# A minibinder against the UPF0234 protein COU74_00620

The target was the bacterial UPF0234 protein COU74_00620, possibly a single domain of it. The site covered two helices and the loops that follow them, mixing hydrophobic side chains with charged ones and exposed backbone.

Target sequence: MAKEHSMDITIQFDFQELKNAVEQTKKEAVNRFDLKDANVEIELSEDNIKITAQSEMQIDSIHGILIKKMISRSVSPLVLKREPAKEIGGMRMREEMKLIKALDQENGKKIANIIRESFPKSKPNIQGDTVRVTSQSIDELQQIIATLRADEKLALPLEFGNYR

Starting binder, 92 residues: ESEEERLRRFQEALDKMARIAHENEQNNGNYSRFSSELNEKRAEILAKFSIEELEEFGAILTKEEGINEKLYFRILQVIFQLIKEKEKEEKQ

Modelled complex:
């Protein structure tokens, strides 16, 4: 029988590590010269992060700090989807960033279609929030990973694992 | 190395990656294939930086005006993967 290899394609991250990165960001923002008088607020919830400051420039500075802390804690910065900052009165600006927590059905279908088109001998299978890919070649699985990471239309923090 | 010198090295790396991306857009044949090779070239350019430098580069990218959103996303993705690989090597 032909030997088959497989992997799972998912979106996931450690929420506790994200929370830790947010707390580190709060601590650094208090000490930054350009931020210490900005009355910075950073709120983490299950589905978003809200940053409040006095300007878009200050929000961008806070975002940069957050990205650095997330990378340091092995949380992909690509889980953050930024929404345009809005004025909320009192000379304050607020930006909401949505958390990409799972691979939804629409994006699972996009991924499966890309794999079918570029790797017709492989077999992608959508299983809830996971796409499992089966191939006769480990090299092909690696090529699939490289292709998905390089795809210009996907802006997703994909994780690849559960290799067999 | 001074902060100014480090920022110059970051800018040189960004300029190289932007040029490669521009050339790829002009020569779009097998888009999927060229995109994979482009990411390999980005990883080679960025591999010369330490983990701490890559973390700083990631933070600076969010402030860079005029950067293409697709280029931003790709560079950040490569930085994250490189750091994970470098951390794995250091623990061995």
């Amino acid at each position: 029988m032909a030997k088959e290899h497989s992997m799972d394609i998912t979106i996931q991250f450690d929420f506790q590590e994200l929370k830790n990165a947010v707390e580190q960001t709060k601590k650094e923002a208090v000490n930054r010269f350009d931020l210490k008088d900005a009355n910075v607020e950073i709120e983490l919830s299950e589905d978003n992060i809200k940053i409040t400051a006095q300007s878009e420039m200050q929000i961008d500075s806070i975002h940069g700090i957050l990205i650095k802390k997330m990378i340091s804690r092995s949380v992909s910065p690509l889980v953050l989807k930024r929404e345009p900052a809005k004025e909320i009165g009192g000379m304050r600006m607020r930006e909401e960033m949505k958390l990409i927590k799972a691979l939804d059905q629409e994006n699972g279908k996009k991924i499966a279609n890309i794999i079918r088109e570029s790797f017709p001998k492989s077999k992608p299978n959508i299983q809830g929030d996971t796409v499992r890919v089966t191939s006769q070649s480990i090299d092909e699985l690696q090529q699939i990973i490289a292709t998905l990471r390089a795809d210009e239309k996907l802006a997703l923090p994909l994780e690849f694992g559960n290799y067999r | 190395e001074s902060e100014e010198e480090r920022l110059r090295r970051f800018q040189e790396a960004l300029d190289k990656m932007a040029r490669i991306a521009h050339e790829n857009e002009q020569n779009n044949g097998n888009y999927s294939r060229f995109s994979s090779e482009l990411n390999e070239k980005r990883a080679e350019i960025l591999a010369k930086f330490s983990i701490e430098e890559l973390e700083e580069f990631g933070a600076i990218l969010t402030k860079e005006e005029g950067i293409n959103e697709k280029l931003y996303f790709r560079i950040l993705q490569v930085i994250f993967q490189l750091i994970k690989e470098k951390e794995k090597e250091e623990k061995q």

All structures and outcomes here were computed by structure prediction, and nothing was measured. Each mutant of the binder was compared with the reference, meaning the best design up to that point.

## Helix 4 and its neighbours

The mutant E55P, Q77S, F80K scored far below the starting design. In that design, Glu55 on helix 3 lay against target Lys68, Ile71 and Ser72. On helix 4, Gln77 met target Leu78 and Arg149, while Phe80 covered target Ile71 and the Ser74–Pro77 stretch. The mutant could not be placed reliably, perhaps because proline strains a helix and lysine puts a charge on a hydrophobic patch.

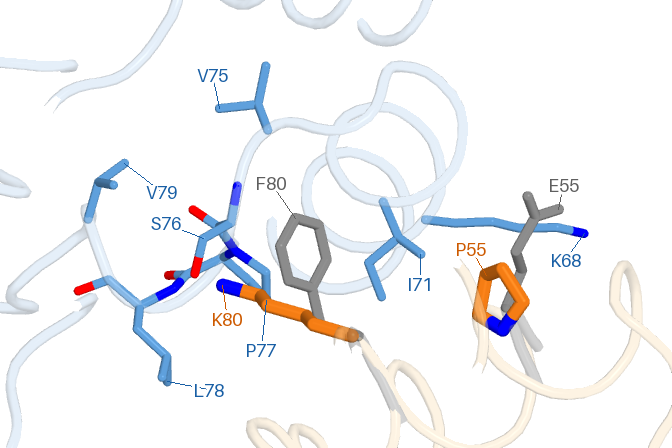
F80K and E55P overlaid on the earlier pose near target Lys68, Ile71 and Pro77, with old side chains gray, new ones orange and target residues blue. The close-ups each come from a single predicted structure, whose polar contacts are dashed; the text counts only contacts that most of the models share.

With F73I, I79E and I83V, predicted affinity decreased sharply. All three were on helix 4, where Phe73 had rested on target Leu78, Ala155 and Leu156, Ile83 grazed target Ile71, and Ile79 had no lasting contact. Losing the ring or adding a charge at 79 may explain why no clear pose emerged.

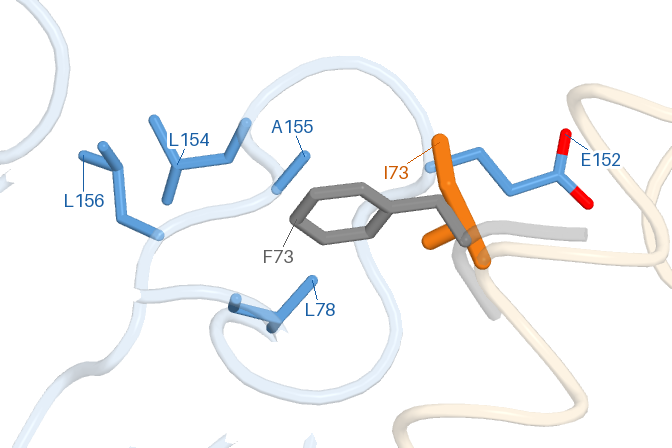
F73I beside target Leu78, Ala155 and Leu156.

F73I with F80S made a much poorer predicted binder. The pair removed both rings that helix 4 laid on the target's Ile71–Leu78 surface. The smaller replacements probably left it poorly covered, and the docking was uncertain.

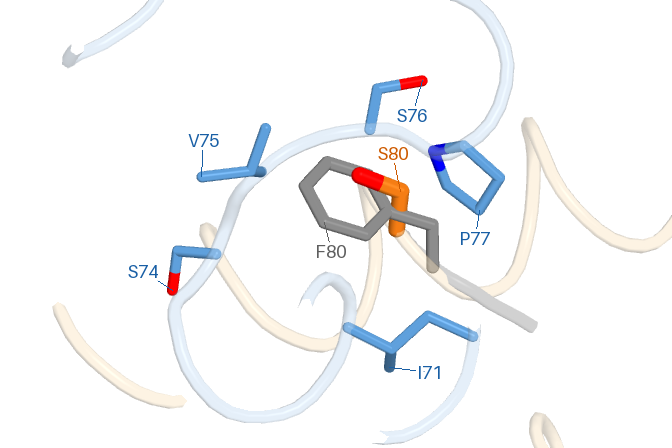
F80S beside target Ile71 and Ser74–Pro77.

E55R, Q81G and E87R together scored far below the reference, with no dependable pose. Glycine removed the hydrogen bond from Gln81 to target Arg149 and may have loosened helix 4. Arg55 would have brought like charge close to target Lys68. Glu87 had only skimmed target Ser74.

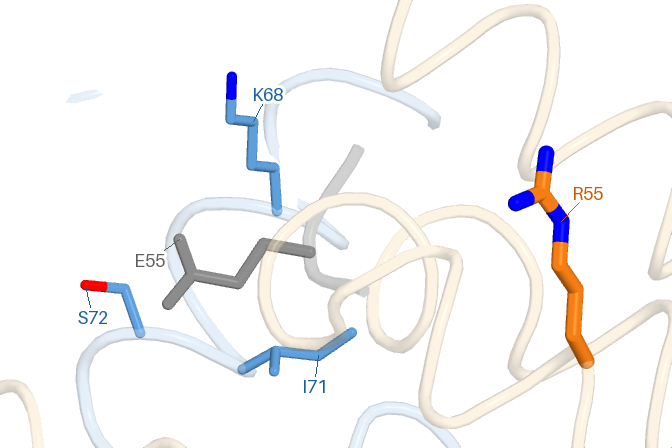
E55R overlaid on the earlier pose, with target Lys68, Ile71 and Ser72.

Predicted affinity also fell steeply for S35K with G58Y. Ser35 on helix 2 had sat against target Ala150, and Gly58 on helix 3 just reached target Ile67 and Ile71. The model found no convincing complex, possibly because there was too little room for the larger side chains.

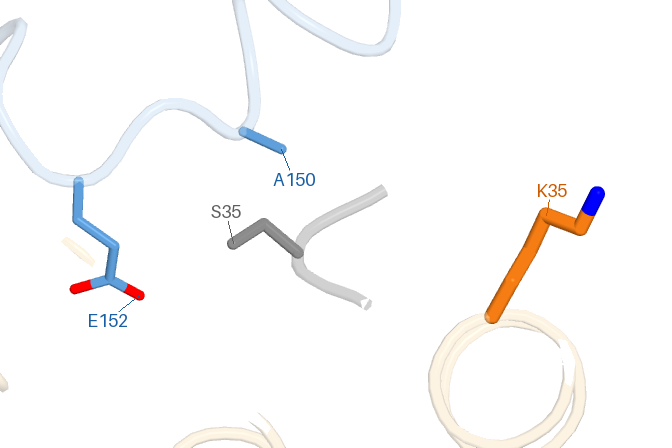
S35K overlaid on the earlier pose, near target Ala150 and Glu152.

## Opposite target Lys68 and the Ser74 loop

The mutant E56D, F80Y scored above the starting design and became the reference. Glu56 on helix 3 had hardly met target Lys68, whereas the shorter Asp56 formed a salt bridge with it. Tyr80 kept the phenylalanine's packing and added a hydrogen bond to the backbone of target Ser74. Either new bond could account for the gain, which came despite Gln77 no longer resting on target Arg149.

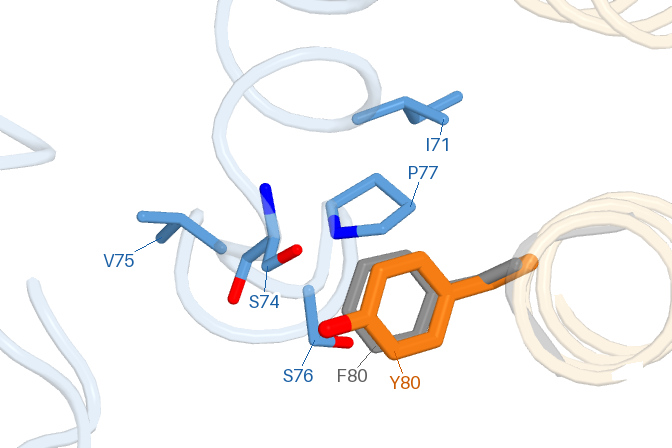
F80Y beside target Ile71 and Ser74–Pro77.

Adding E55A and Y72L gave a far poorer predicted binder, without a trustworthy pose. Glu55 had leaned on target Lys68 and Ser72, while Tyr72 on helix 4 only brushed target His63. The tyrosine may have supported the binder's own fold, but the contacts did not settle the cause.

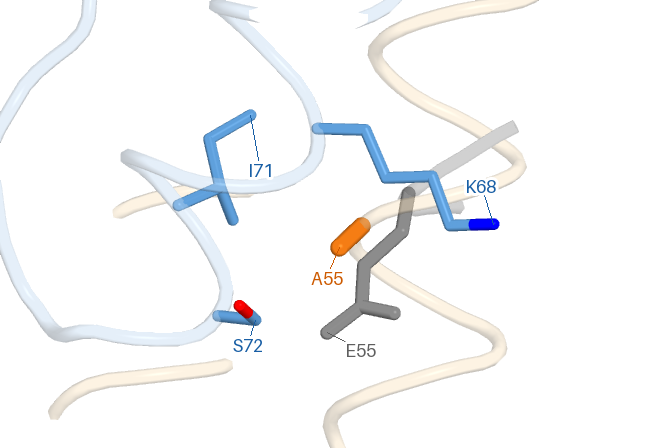
E55A beside target Lys68, Ile71 and Ser72.

Y72R with Y80E scored far below the reference. Both mutations exchanged a ring for a charge, and the mutant's placement was unresolved. Glutamate was probably a poor substitute for Tyr80, which had both covered target Val75 and Pro77 and donated a hydrogen bond to the loop.

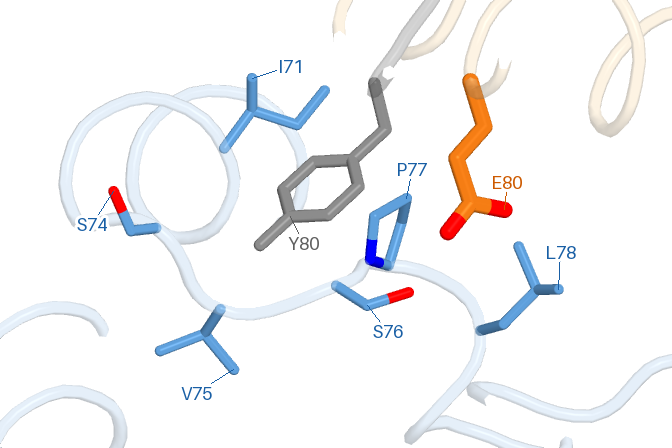
Y80E overlaid on the earlier pose, with target Ile71 and Ser74–Leu78.

R74E and I79E brought a large decrease in predicted affinity and no clear docking. Arg74 on helix 4 had touched target Ala150 and hydrogen-bonded to the backbone of target Asp151 and Leu154. Glutamate cannot donate such bonds and might be repelled by that acidic loop. The other new charge replaced a faint contact with target Ile71.

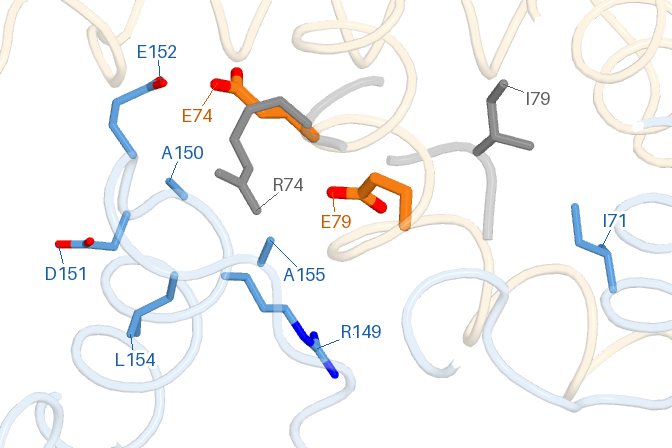
R74E and I79E overlaid on the earlier pose, near target Ile71, Asp151 and Leu154.

The mutant E55L, L76I was a much poorer predicted binder. Leu76 on helix 4 had rested on target Pro77, and Glu55 on target Lys68 and Ser72. Isoleucine branches closer to the backbone and may have fitted less well, though no reliable pose was available to show it.

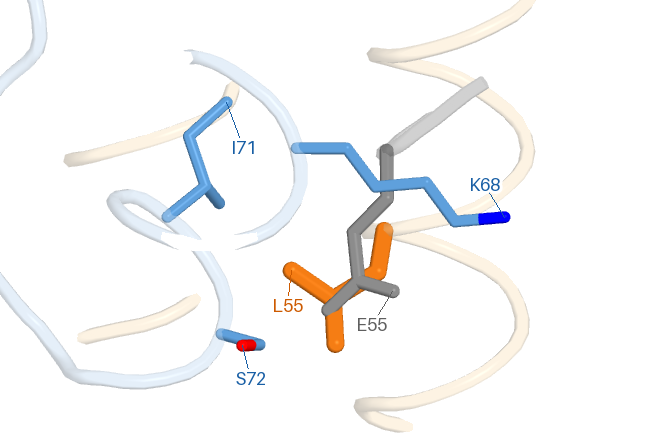
E55L beside target Lys68, Ile71 and Ser72.

## Helices 2 and 3 and the loop before them

N28E with T62V scored well below the reference, by a wide margin, and could not be docked with confidence. Asn28, in a loop, had no stable target contact. Thr62 on helix 3 had touched target Asp60 and hydrogen-bonded to target His63. Valine lacks the hydroxyl for that bond, but the drop could not be assigned to either mutation.

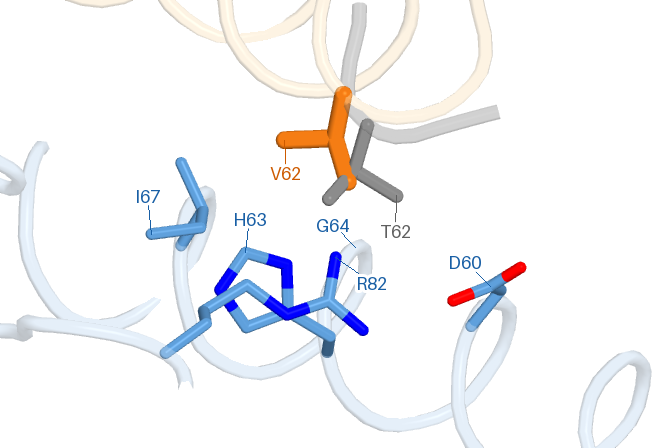
T62V beside target Asp60, His63 and Ile67.

For N30P with A59E, predicted affinity decreased greatly. Loop residue Asn30 had grazed target Glu152, and Ala59 on helix 3 sat against target Gly64. Glutamate may have crowded this close approach, or proline may have distorted the loop. The pose was too uncertain to tell.

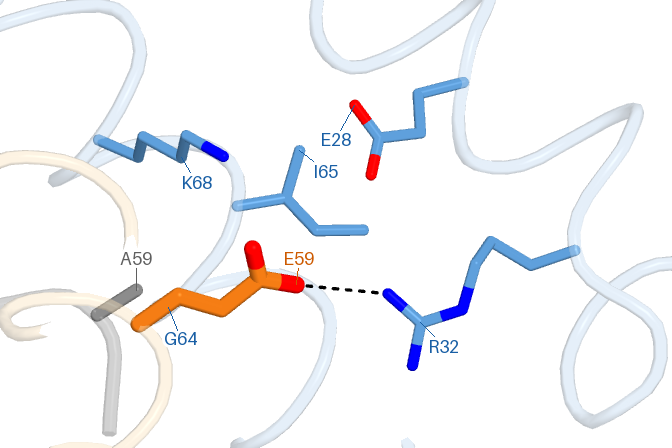
A59E beside target Gly64, Ile65 and Lys68.

N39I with I83V gave a better predicted binder, which became the reference. On helix 2, Asn39 had touched target Ala150, and the hydrophobic Ile39 reached target Arg149 as well. Val83 kept the contact with target Ile71. Arg74 left target Ala150, but it and Gln77 gained hydrogen bonds to the backbone of target Arg149, while Phe73 picked up target Leu156. A closer fit in this region may explain the gain.

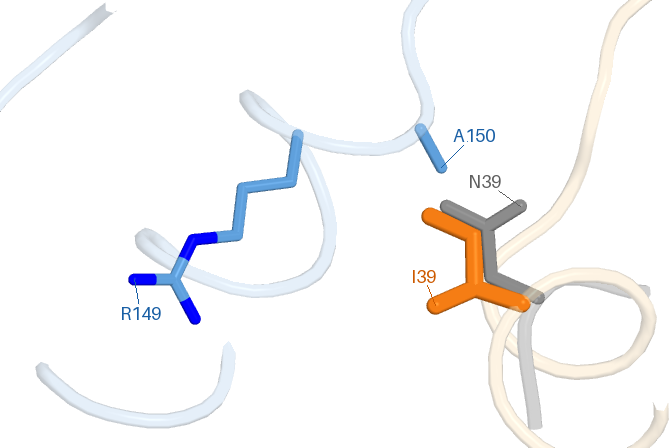
N39I beside target Arg149 and Ala150.

The helix 2 mutant S32R, S35R scored far below this reference and had no well-defined pose. Ser32 had made no lasting contact, and Ser35 only a slight one with target Ala150. As with lysine earlier, a long cation at 35 may have been hard to accommodate.

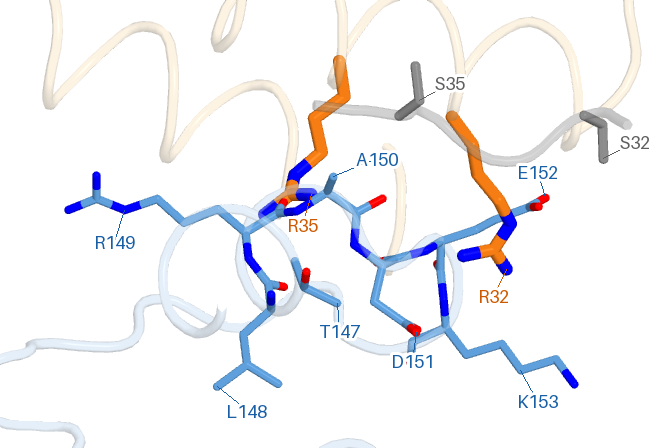
S35R and S32R overlaid on the earlier pose, along target Thr147–Lys153.

## Around target Leu78 and Ser72

With F34W and F73Y, predicted affinity decreased. Position 34 on helix 2 made no steady contact with either side chain. Tyr73 held target Leu78 and Ala155 but lost Leu156. Arg74 traded its bond to target Arg149 for contact with Ala150, Leu76 lost target Leu78, and Lys63 lost target Asp60. The added hydroxyl may have suited this hydrophobic spot poorly, although Trp34 could have acted through the fold.

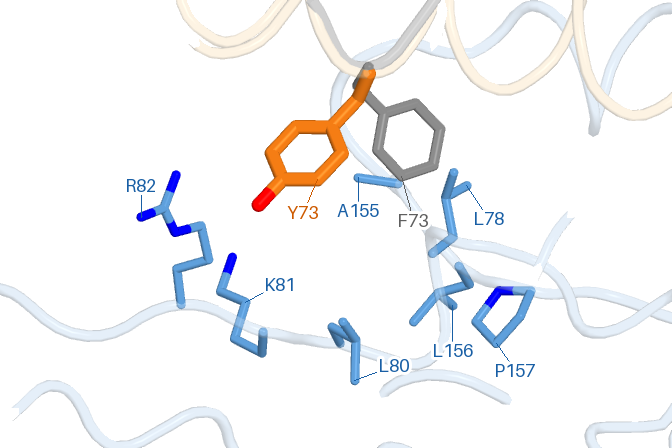
F73Y beside target Leu78, Ala155 and Leu156.

The mutant E55A, T62V, E87K scored above the reference and replaced it. The binder shifted on the target. Ala55 kept its predecessor's contacts with target Lys68, Ile71 and Ser72, and Val62 exchanged target Asp60 and His63 for hydrophobic Ile67. Where Glu87 had barely reached, Lys87 on helix 4 lay along target Ser72 and Arg73 and hydrogen-bonded to the Ser72 backbone, a sensible pairing for a cation at a target helix's C-terminal end.

Ile51 also gained target Ser72, and Ala59 moved from target Gly64 to Ile67 and Lys68, while Ile39 left target Arg149 and Ala150. E55A and T62V had each appeared in much poorer mutants, so those losses may have reflected their partner mutations or the earlier background.

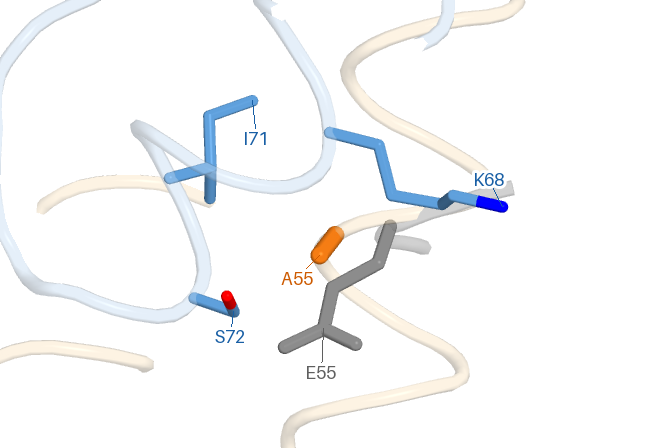
E55A beside target Lys68, Ile71 and Ser72.

S32R with F73N was a far poorer predicted binder, and the pose moved again. Ser32 had skimmed target Gln143, whereas Arg32 touched target Ile114 and formed a salt bridge with target Asp151. Phe73 had spanned target Leu78, Ala150–Glu152 and Ala155, but Asn73 retained only Leu78. Ile51 and Ala55 also lost target Ser72. The new salt bridge apparently could not offset the lost packing.

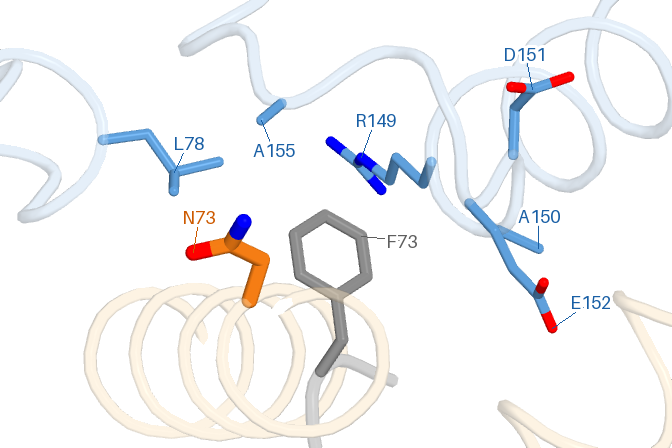
F73N beside target Leu78, Ala150–Glu152 and Ala155.

## What the target wants from a binder

The best design carried N39I, E55A, E56D, T62V, F80Y, I83V and E87K. It scored far above the start, with a confidently predicted interface.

Final sequence: ESEEERLRRFQEALDKMARIAHENEQNNGNYSRFSSELIEKRAEILAKFSIEELADFGAILVKEEGINEKLYFRILQVIYQLVKEKKKEEKQ

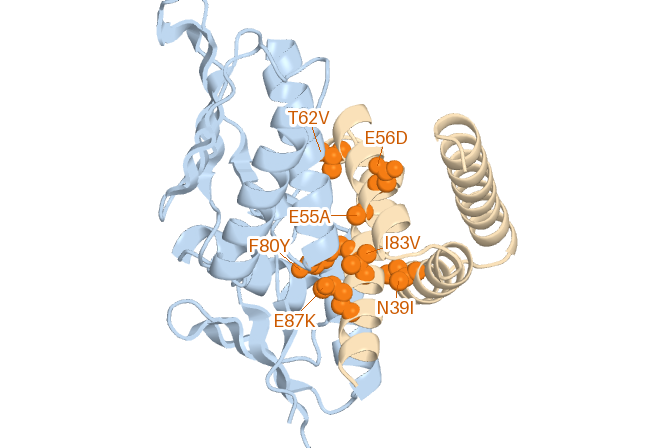
The final complex, with the target pale blue, the binder pale orange and side chains that differ from the start as orange spheres.

No mutation was tested alone, so advice on single positions is inference. The predictions favored two aromatic anchors on helix 4: phenylalanine at 73 against target Leu78 and Ala155, and tyrosine at 80, packing on the target's Ser74–Ser76 loop and bonding to its backbone. Around them, they favored Leu76 on target Pro77, Arg74 by target Ala150, and glutamines at 77 and 81 bonding to target Arg149. Lys84 paired with target Glu159, and Lys87 bonded to the target Ser72 backbone.

Along target Ile67–Ser72, the favored side chains were compact and nonpolar (Ala55, Ala59, Val62 and Val83), with Asp56 beside target Lys68. On helix 2, Ile39 rested on target Ala146.

The predictions argued against replacing Phe73, putting small or charged residues at 80, or placing glutamate at 74 or 79. Long cations at 32 or 35, larger side chains at 58 or 59, and proline or glycine introduced into the contacting helices likewise appeared only in much poorer predicted binders.